# Editing a minibinder against a nucleotidyltransferase domain

The starting design was an 87-residue helical minibinder set against a polymerase beta nucleotidyltransferase domain-containing protein from Ignavibacteria bacterium RIFOXYC2_FULL_35_21. Every structure and binding outcome here was computed, and nothing was measured.

Target sequence: MAITQENIQMAIDMARDYGATKIVLFGSAINEPEKANDLDLAVDGIKGFKIFSYGNRLEEMLNIHVDVIPLDSNSKFIQHILKYGKVIYES

Starting binder: NNMTEEEREKRKKELMELIGKYAVLIMNELIKSGEYKDYKGEHSAVHLAYILYKMDKKELYRELSKLSLKELEQGIRVFKRMLRELQ

In silico complex, binder last:
């Protein structure tokens, strides 16, 4: 299974519709997209339970596993994502 | 689609309870570490965990029942990963 640029663009377009202001790609899709089984996204701006709906809707559209992480704390994990991830959209 | 409506409702209730448990665990870790901040945005998963943590069981069921089974499954994955990274 592979993560394509079309998958990434759909993730961006849908996140904007859900109100996202920033999206960071992380995990295996950065360096090994053709081997990646999951689309790992960190997002900012999506309100409340809609972040669960965004992940579910994206999985339905792409037929792949999507993990969505909110960018909303100063945890070491979020700091790592911000340092090593790839910003794919920022309003 | 072989799942009965009764089986779907039972699974949904189980996921709602599990989301509530993860919210408590997430908040306990943030309180222990001293890293909790009251993010005033509705878009914060930390804030979402905090809101769920403050709910009683009746409120929790009312709000989470508005989500589909698949949305609850996605919510479990989100919170489970947050907890793992906090520990």
């Amino acid at each position: 299974m592979a993560i394509t640029q079309e998958n990434i663009q759909m993730a961006i377009d849908m996140a904007r519709d859900y109100g996202a202001t920033k999206i960071v790609l992380f995990g295996s899709a950065i360096n090994e997209p053709e081997k990646a089984n999951d689309l790992d996204l960190a997002v900012d701006g999506i309100k409340g339970f809609k972040i669960f709906s965004y992940g579910n809707r994206l999985e339905e559209m792409l037929n792949i596993h999507v993990d969505v992480i909110p960018l909303d704390s100063n945890s070491k994990f979020i700091q790592h994502i911000l340092k090593y991830g790839k910003v794919i959209y920022e309003s | 689609n072989n799942m009965t409506e009764e089986e779907r409702e039972k699974r949904k209730k189980e996921l709602m309870e599990l989301i509530g448990k993860y919210a408590v665990l997430i908040m306990n870790e943030l309180i222990k570490s001293g890293e909790y901040k009251d993010y005033k945005g509705e878009h914060s998963a930390v804030h979402l965990a905090y809101i769920l943590y403050k709910m009683d069981k009746k409120e929790l069921y009312r709000e989470l029942s508005k989500l589909s089974l698949k949305e609850l499954e996605q919510g479990i994955r989100v919170f489970k990963r947050m907890l793992r990274e906090l520990q």

The binder's helices 2 and 3 rested against the target's Phe49, and the loop before helix 2 reached the target's Lys47 and Asp72. Helix 4 ran past the target's Phe52 toward Phe77, forming salt bridges with Glu59 and Asp67.

Each round edited the template, meaning the best design so far, and was judged against it. Edited residues belong to the binder, and the residues they touch belong to the target.

## 1. Val78 to Gln

Val78, in helix 4, packed against the target's Phe52. Once Gln was introduced, the predicted interaction strengthened, and this variant became the template.

Gln78 touched Ile51, Phe52 and Val68 and hydrogen-bonded to the Ile51 backbone. Its longer side chain probably helped by combining packing with a polar anchor, although the binder's Arg77 lost its salt bridge to Asp67.

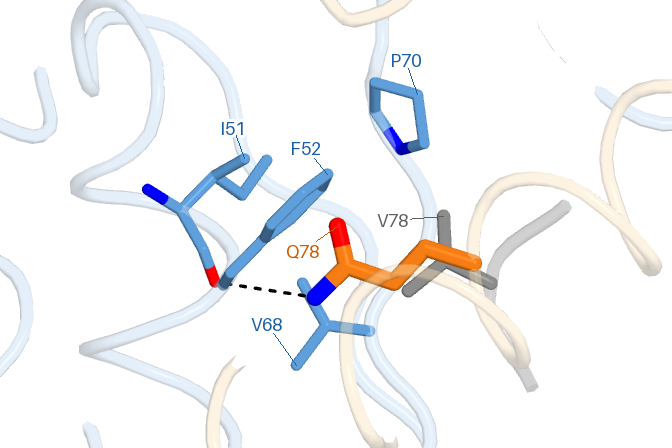
Val78 to Gln beside Ile51, Phe52, Val68 and Pro70, with the old side chain gray, the new one orange and target residues blue. Throughout, dashed lines are the polar contacts of just the one model drawn; a bond that most other predictions lack is treated as absent in the text.

## 2. Leu86 to Ile

Leu86, near the end of helix 4, had no lasting target contact. With Ile in its place, predicted affinity held about level, and the template stayed.

Ile86 only grazed the target's Ser75, so this position seemed peripheral.

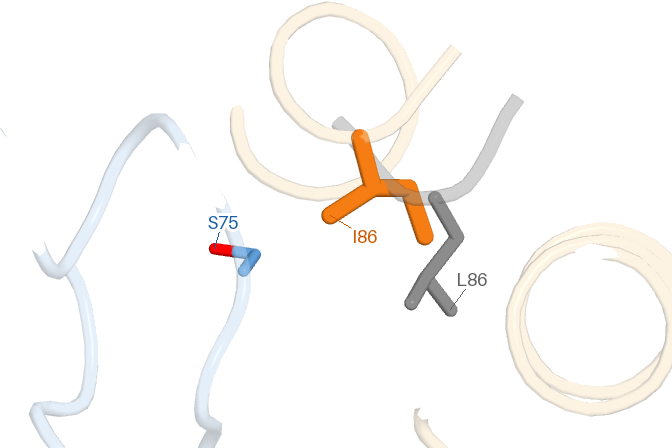
Leu86 to Ile near the target's Ser75.

## 3. Glu42 to Arg and Leu48 to Thr

Loop residue Glu42 brushed the target's Gly48, while Leu48 in helix 2 lay against Gly48, Phe49 and Phe52. The variant roughly matched the template in predicted affinity and was not kept.

Neither new residue held a contact, and the binder shifted. Its Ile19, Leu15 and Tyr22 now reached the target's Phe49, Phe52 and Asp72, respectively, perhaps making up the loss.

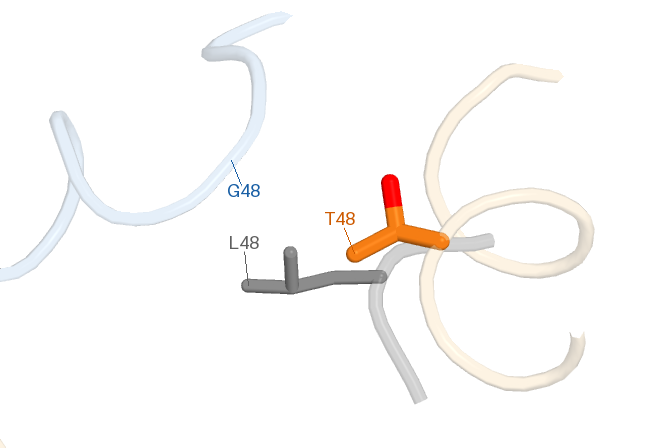
Leu48 to Thr near the target's Gly48, with the old binder overlaid on the new pose.

## 4. Glu71 to Phe and Gln78 to Ile

In helix 4, Glu71 hydrogen-bonded to the target's Ser53 and touched Asn56, while Gln78 gripped the Ile51 backbone. The pair was a large loss for predicted binding and was dropped.

No reliable pose emerged. Both replacements removed hydrogen-bonding groups, a plausible cause, but their effects could not be separated.

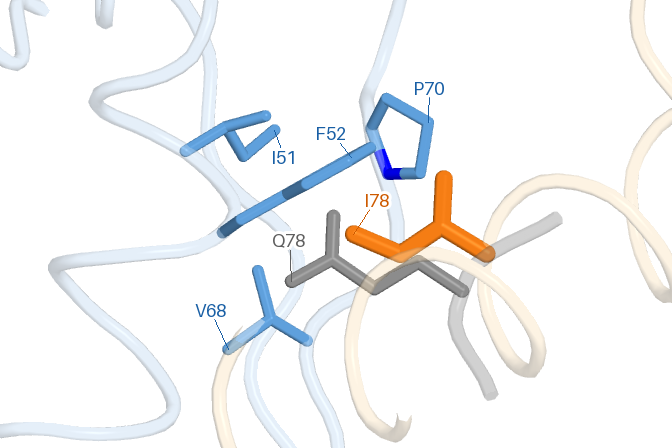
Gln78 to Ile beside the target's Ile51, Phe52, Val68 and Pro70.

## 5. Arg77 to Lys

Arg77, in helix 4, formed a salt bridge with the target's Glu59 and hydrogen bonds with His65 and the Val66 backbone. In summary, Lys was a predicted setback, and Arg stayed.

Lys77 kept Glu59 and Val66 but lost His65. Arginine's broad guanidinium group probably served several partners better than a single amine could.

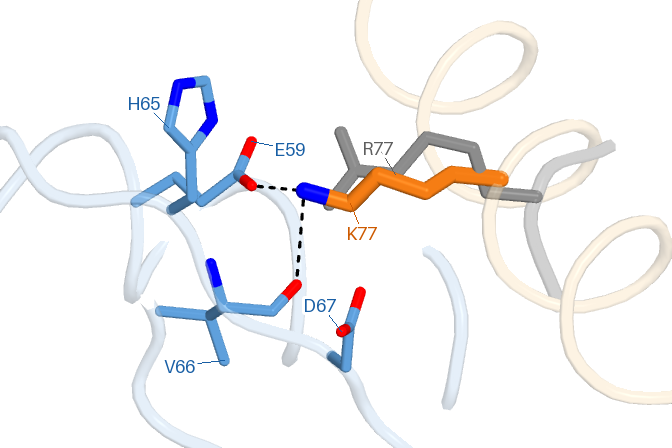
Arg77 to Lys among the target's Glu59, His65, Val66 and Asp67.

## 6. His43 to Asp and Met82 to Tyr

Loop residue His43 hydrogen-bonded to the target's Asp44 and touched Gly45 and Lys47. Met82, in helix 4, had no stable partner. Once both edits were introduced, the modelled interaction strengthened greatly, and the template now carried Asp43, Gln78 and Tyr82.

Asp43 formed a salt bridge with Lys47 and a backbone-to-backbone hydrogen bond with Gly48. Tyr82 packed against Pro70, Asp72 and Phe77 and hydrogen-bonded to Asp72 and Ser73. Charge pairing and a hydroxyl-tipped ring both plausibly suited these sites, but neither edit could be credited alone. The binder's Ile19, Leu30 and Glu35 also gained contacts with the target's Phe52, Ser73 and Lys76, respectively.

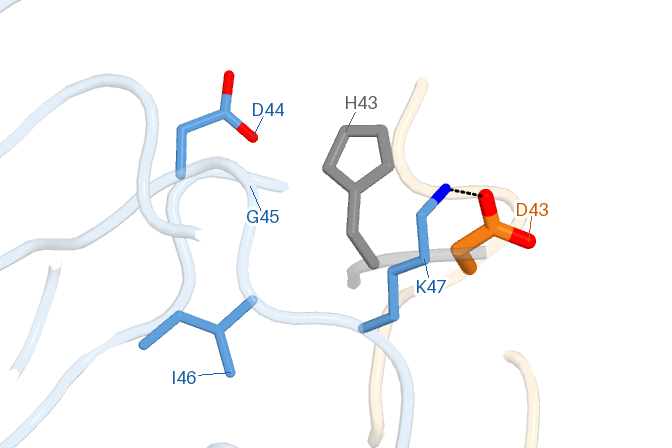
His43 to Asp beside the target's Asp44, Gly45, Ile46 and Lys47.

## 7. Leu67 to Phe

Leu67, in the loop before helix 4, sat against the target's Phe52. With Phe there, predicted affinity fell sharply, so Leu stayed.

The ring met the target's Phe49 instead, and the binder's Asp43 and Ser44 lost hydrogen bonds to Gly48 and Asp72. The added bulk may have unseated the binder.

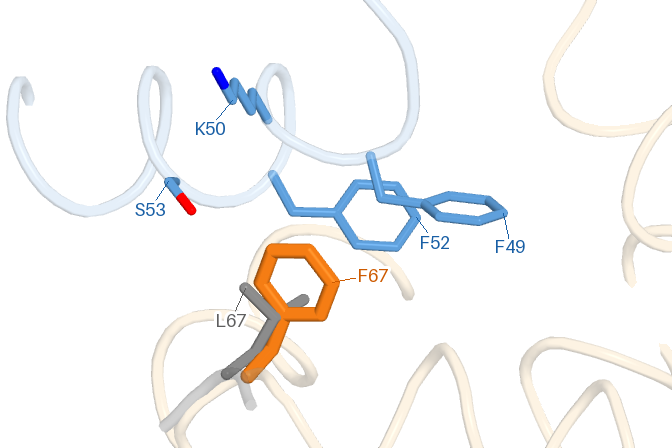
Leu67 to Phe near the target's Phe49, Lys50, Phe52 and Ser53.

## 8. Ala49 to Leu and Leu64 to Gln

Ala49 in helix 2 and Leu64 in helix 3 both touched the target's Phe49. The variant's predicted affinity dropped far below the template's, and it was discarded.

Neither replacement kept a lasting contact. Extra bulk at one position, polarity at the other, or both may have spoiled the hydrophobic seat for that ring.

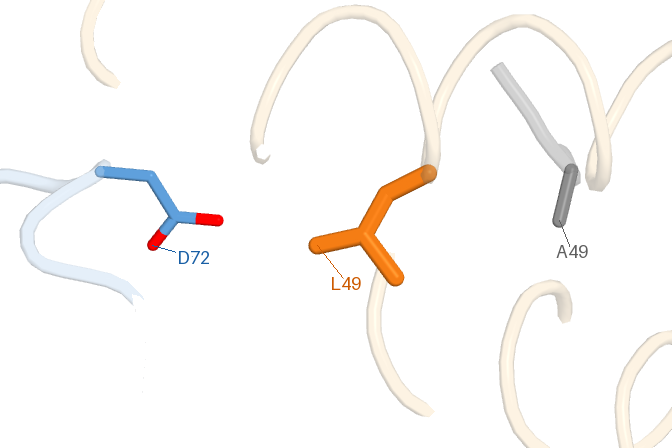
Ala49 to Leu near the target's Asp72, with the old binder overlaid on the new pose.

## 9. Leu48 to Ile

Leu48, in helix 2, now packed against the target's Phe49. Ile was a large loss for predicted binding and was not adopted.

Ile48 touched more of the target, adding Gly48, Ile51 and Phe52, but the binder's Ile19 and Leu30 lost their contacts and Asp43 its backbone bond. Branching near the backbone may have altered the fit. However, similarly branched Thr was tolerated alongside Arg42 on the earlier template, so this was no general rule.

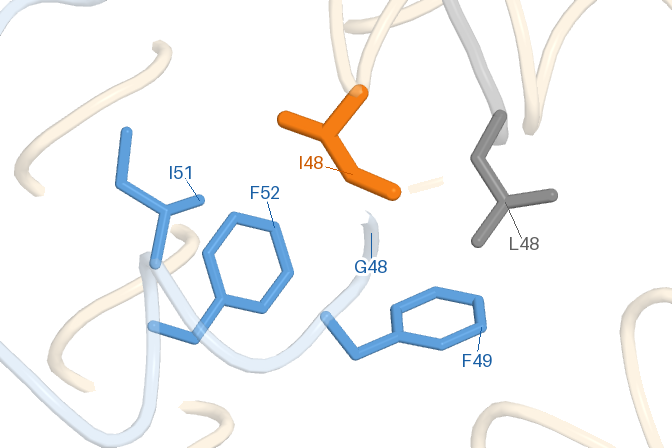
Leu48 to Ile beside the target's Gly48, Phe49, Ile51 and Phe52, with the old binder overlaid on the new pose.

## 10. Glu71 to Gln

Glu71, in helix 4, still touched the target's Ser53 and Asn56. The verdict on Gln was a major predicted setback, leaving the template unchanged.

Gln71 kept the Ser53 hydrogen bond but lost the packing, and the same Ile19, Leu30 and Asp43 contacts vanished from the binder. The carboxylate may have mattered, which would also fit round 4.

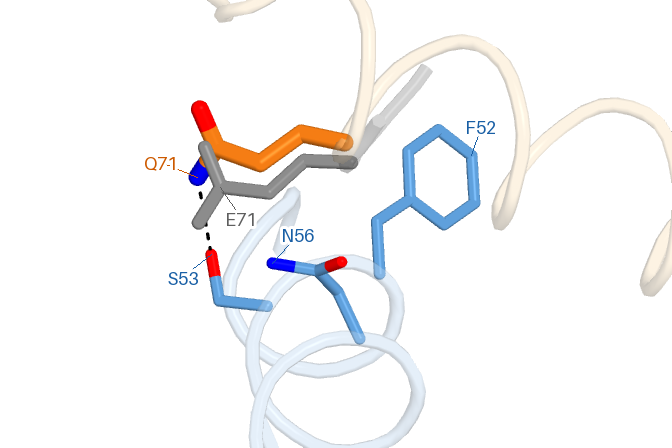
Glu71 to Gln beside the target's Phe52, Ser53 and Asn56.

## 11. Ala49 to Phe

The binder's Ala49, in helix 2, rested on the target's Phe49. Once the ring was introduced, the predicted interaction weakened, and Ala was retained.

The new side chain left that partner and merely skimmed the target's Pro70. Together with round 8, this suggested little room for a large residue.

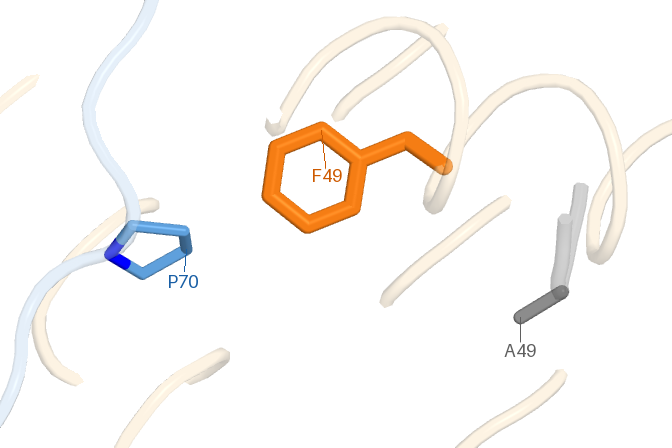
Ala49 to Phe near the target's Pro70, with the old binder overlaid on the new pose.

## 12. Val46 to Ala and Ser68 to Tyr

Val46, in helix 2, lightly touched the target's Pro70 and Asp72, while loop residue Ser68 had no regular partner. With both edits in the binder, predicted affinity fell steeply, and neither was kept.

The model found no dependable pose. Such sparse original contacts did not explain the loss.

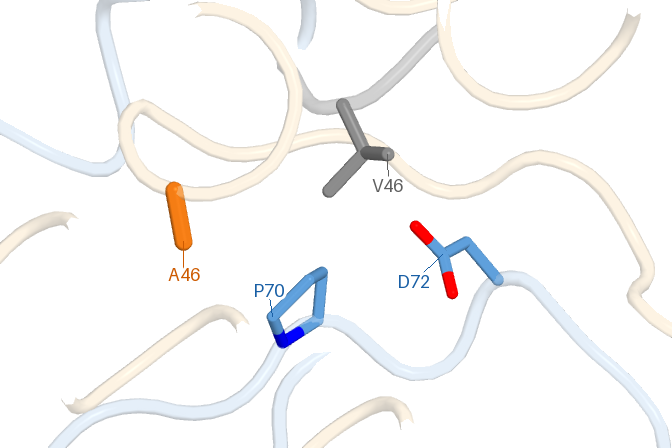
Val46 to Ala near the target's Pro70 and Asp72, with the variant overlaid on the earlier pose.

## 13. Glu85 to Gln

Glu85, late in helix 4, lay against the target's Phe77. The variant's computed affinity was far below the template's, so Glu stayed.

Gln85 still touched Phe77, leaving no local explanation. The binder's Ile19, Leu30 and Asp43 again lost contacts, hinting at an easily disturbed pose.

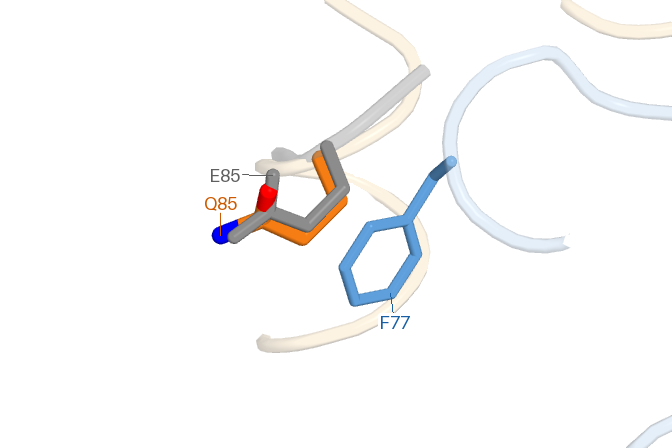
Glu85 to Gln beside the target's Phe77.

## 14. Glu35 to Gln

Loop residue Glu35 touched the target's Ser75 and hydrogen-bonded to the Lys76 backbone. Gln was a heavy loss for predicted binding and was set aside.

Both contacts survived, though the binder's Asp43 and Ser44 lost hydrogen bonds. Removing a negative charge near the target's Lys76 may have contributed, but the local contacts did not show why.

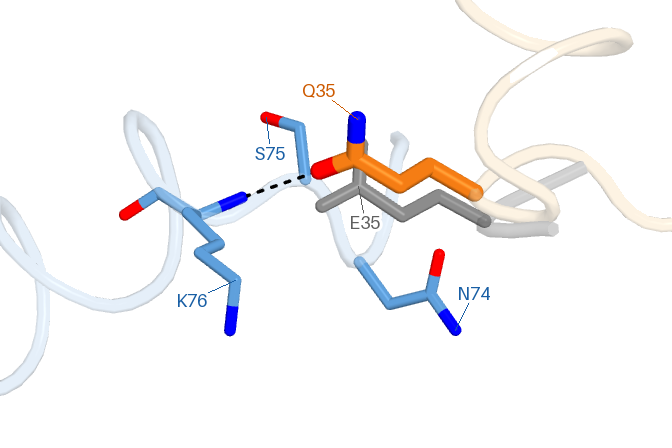
Glu35 to Gln beside the target's Asn74, Ser75 and Lys76.

## 15. Phe79 to Met

Phe79, in helix 4, packed against the target's Phe52. Overall, Met was a large predicted setback, and the template stood.

Met79 still reached Phe52, but the binder's Ile19 no longer did. A flexible chain probably supported this cluster less well than a rigid ring.

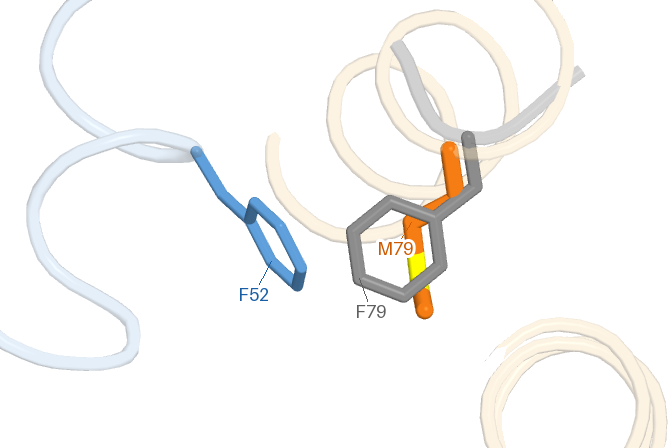
Phe79 to Met beside the target's Phe52.

## 16. Ile19 to Ala and Phe79 to Arg

Ile19 in helix 1 and Phe79 in helix 4 shared the target's Phe52. Once both were replaced, the modelled interaction weakened greatly, and the variant was dropped.

Ala19 made no lasting contact, while Arg79 still touched Phe52. Shrinking one hydrophobic residue and charging another probably degraded the cluster, though their shares were unknown.

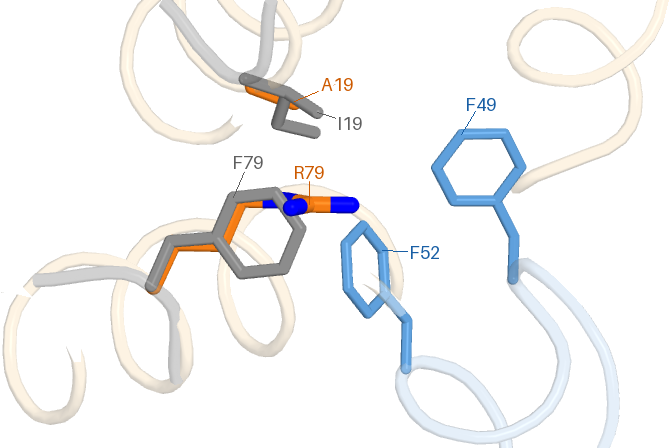
Phe79 to Arg and Ile19 to Ala near the target's Phe49 and Phe52.

## 17. Arg77 to Pro

In this template, Arg77 of helix 4 bridged the target's Glu59 and Asp67 and bonded to the Val66 backbone. With Pro there, predicted affinity plunged, so Arg remained.

No trustworthy pose was found. Proline removed the side chain's charge and hydrogen-bond donors and probably distorted the helix.

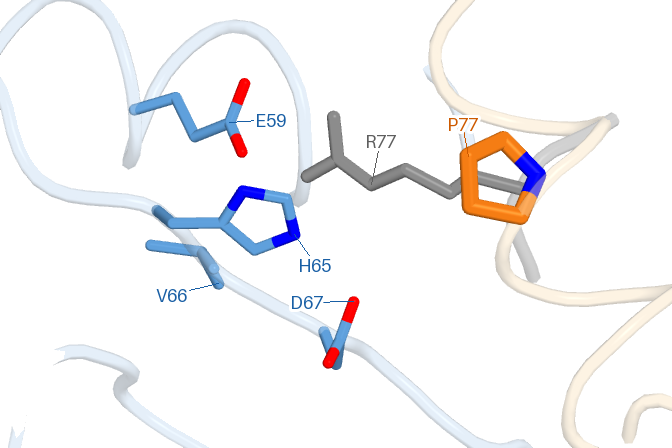
Arg77 to Pro near the target's Glu59, His65, Val66 and Asp67, with the variant overlaid on the earlier pose.

## 18. Asp43 to Ile and Ala45 to Gly

Loop residue Asp43 held the target's Lys47 and Gly48, while Ala45 in helix 2 touched Phe49 and Phe52. The variant's predicted affinity fell far short of the template's, and it was not kept.

Ile43 had no stable contact, and Gly45 made a backbone hydrogen bond to the target's Asp72 instead of packing. The lost salt bridge, lost methyl group and added flexibility could each have contributed.

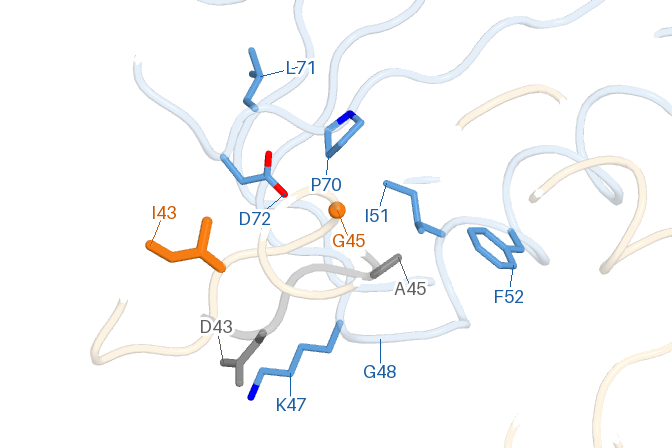
Ala45 to Gly and Asp43 to Ile near the target's Lys47, Gly48, Phe52 and Asp72.

## What this target wants from a binder

The best design came from round 6 and carried Val78 to Gln, His43 to Asp and Met82 to Tyr. It was predicted to bind far better than the start, with a confidently modelled interface.

Final binder: NNMTEEEREKRKKELMELIGKYAVLIMNELIKSGEYKDYKGEDSAVHLAYILYKMDKKELYRELSKLSLKELEQGIRQFKRYLRELQ

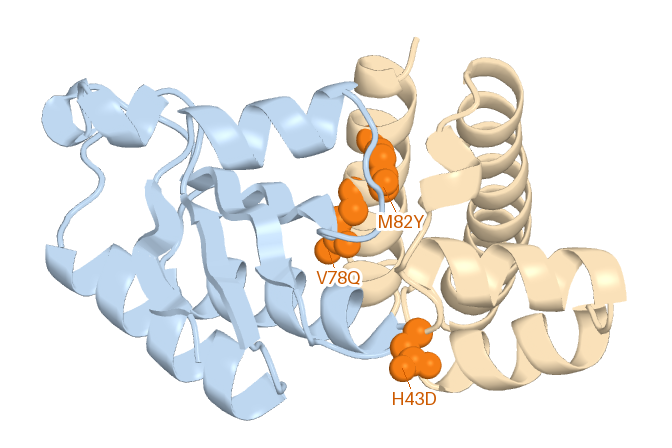
The final complex, with the target pale blue, the binder pale orange and side chains that differ from the start as orange spheres.

The predictions favored close-fitting hydrophobic residues around the target's Phe49 and Phe52: small Ala45 and Ala49, aliphatic Ile19, Leu48, Leu64 and Leu67, and aromatic Phe79. Along helix 4, they favored Glu71 at the target's Ser53, Arg77 between Glu59 and Asp67, and Gln78 reaching the Ile51 backbone. They also favored, as a pair, acidic Asp43 facing the target's Lys47 and Tyr82 packing and hydrogen-bonding around Pro70, Asp72 and Ser73.

The predictions disfavored extra bulk at binder positions 49 and 67, Lys or Pro at 77, and Gln in place of Glu35, Glu71 or Glu85. Even conservative edits that kept or added local contacts often came with losses elsewhere, so the models favored preserving the fit of the whole interface.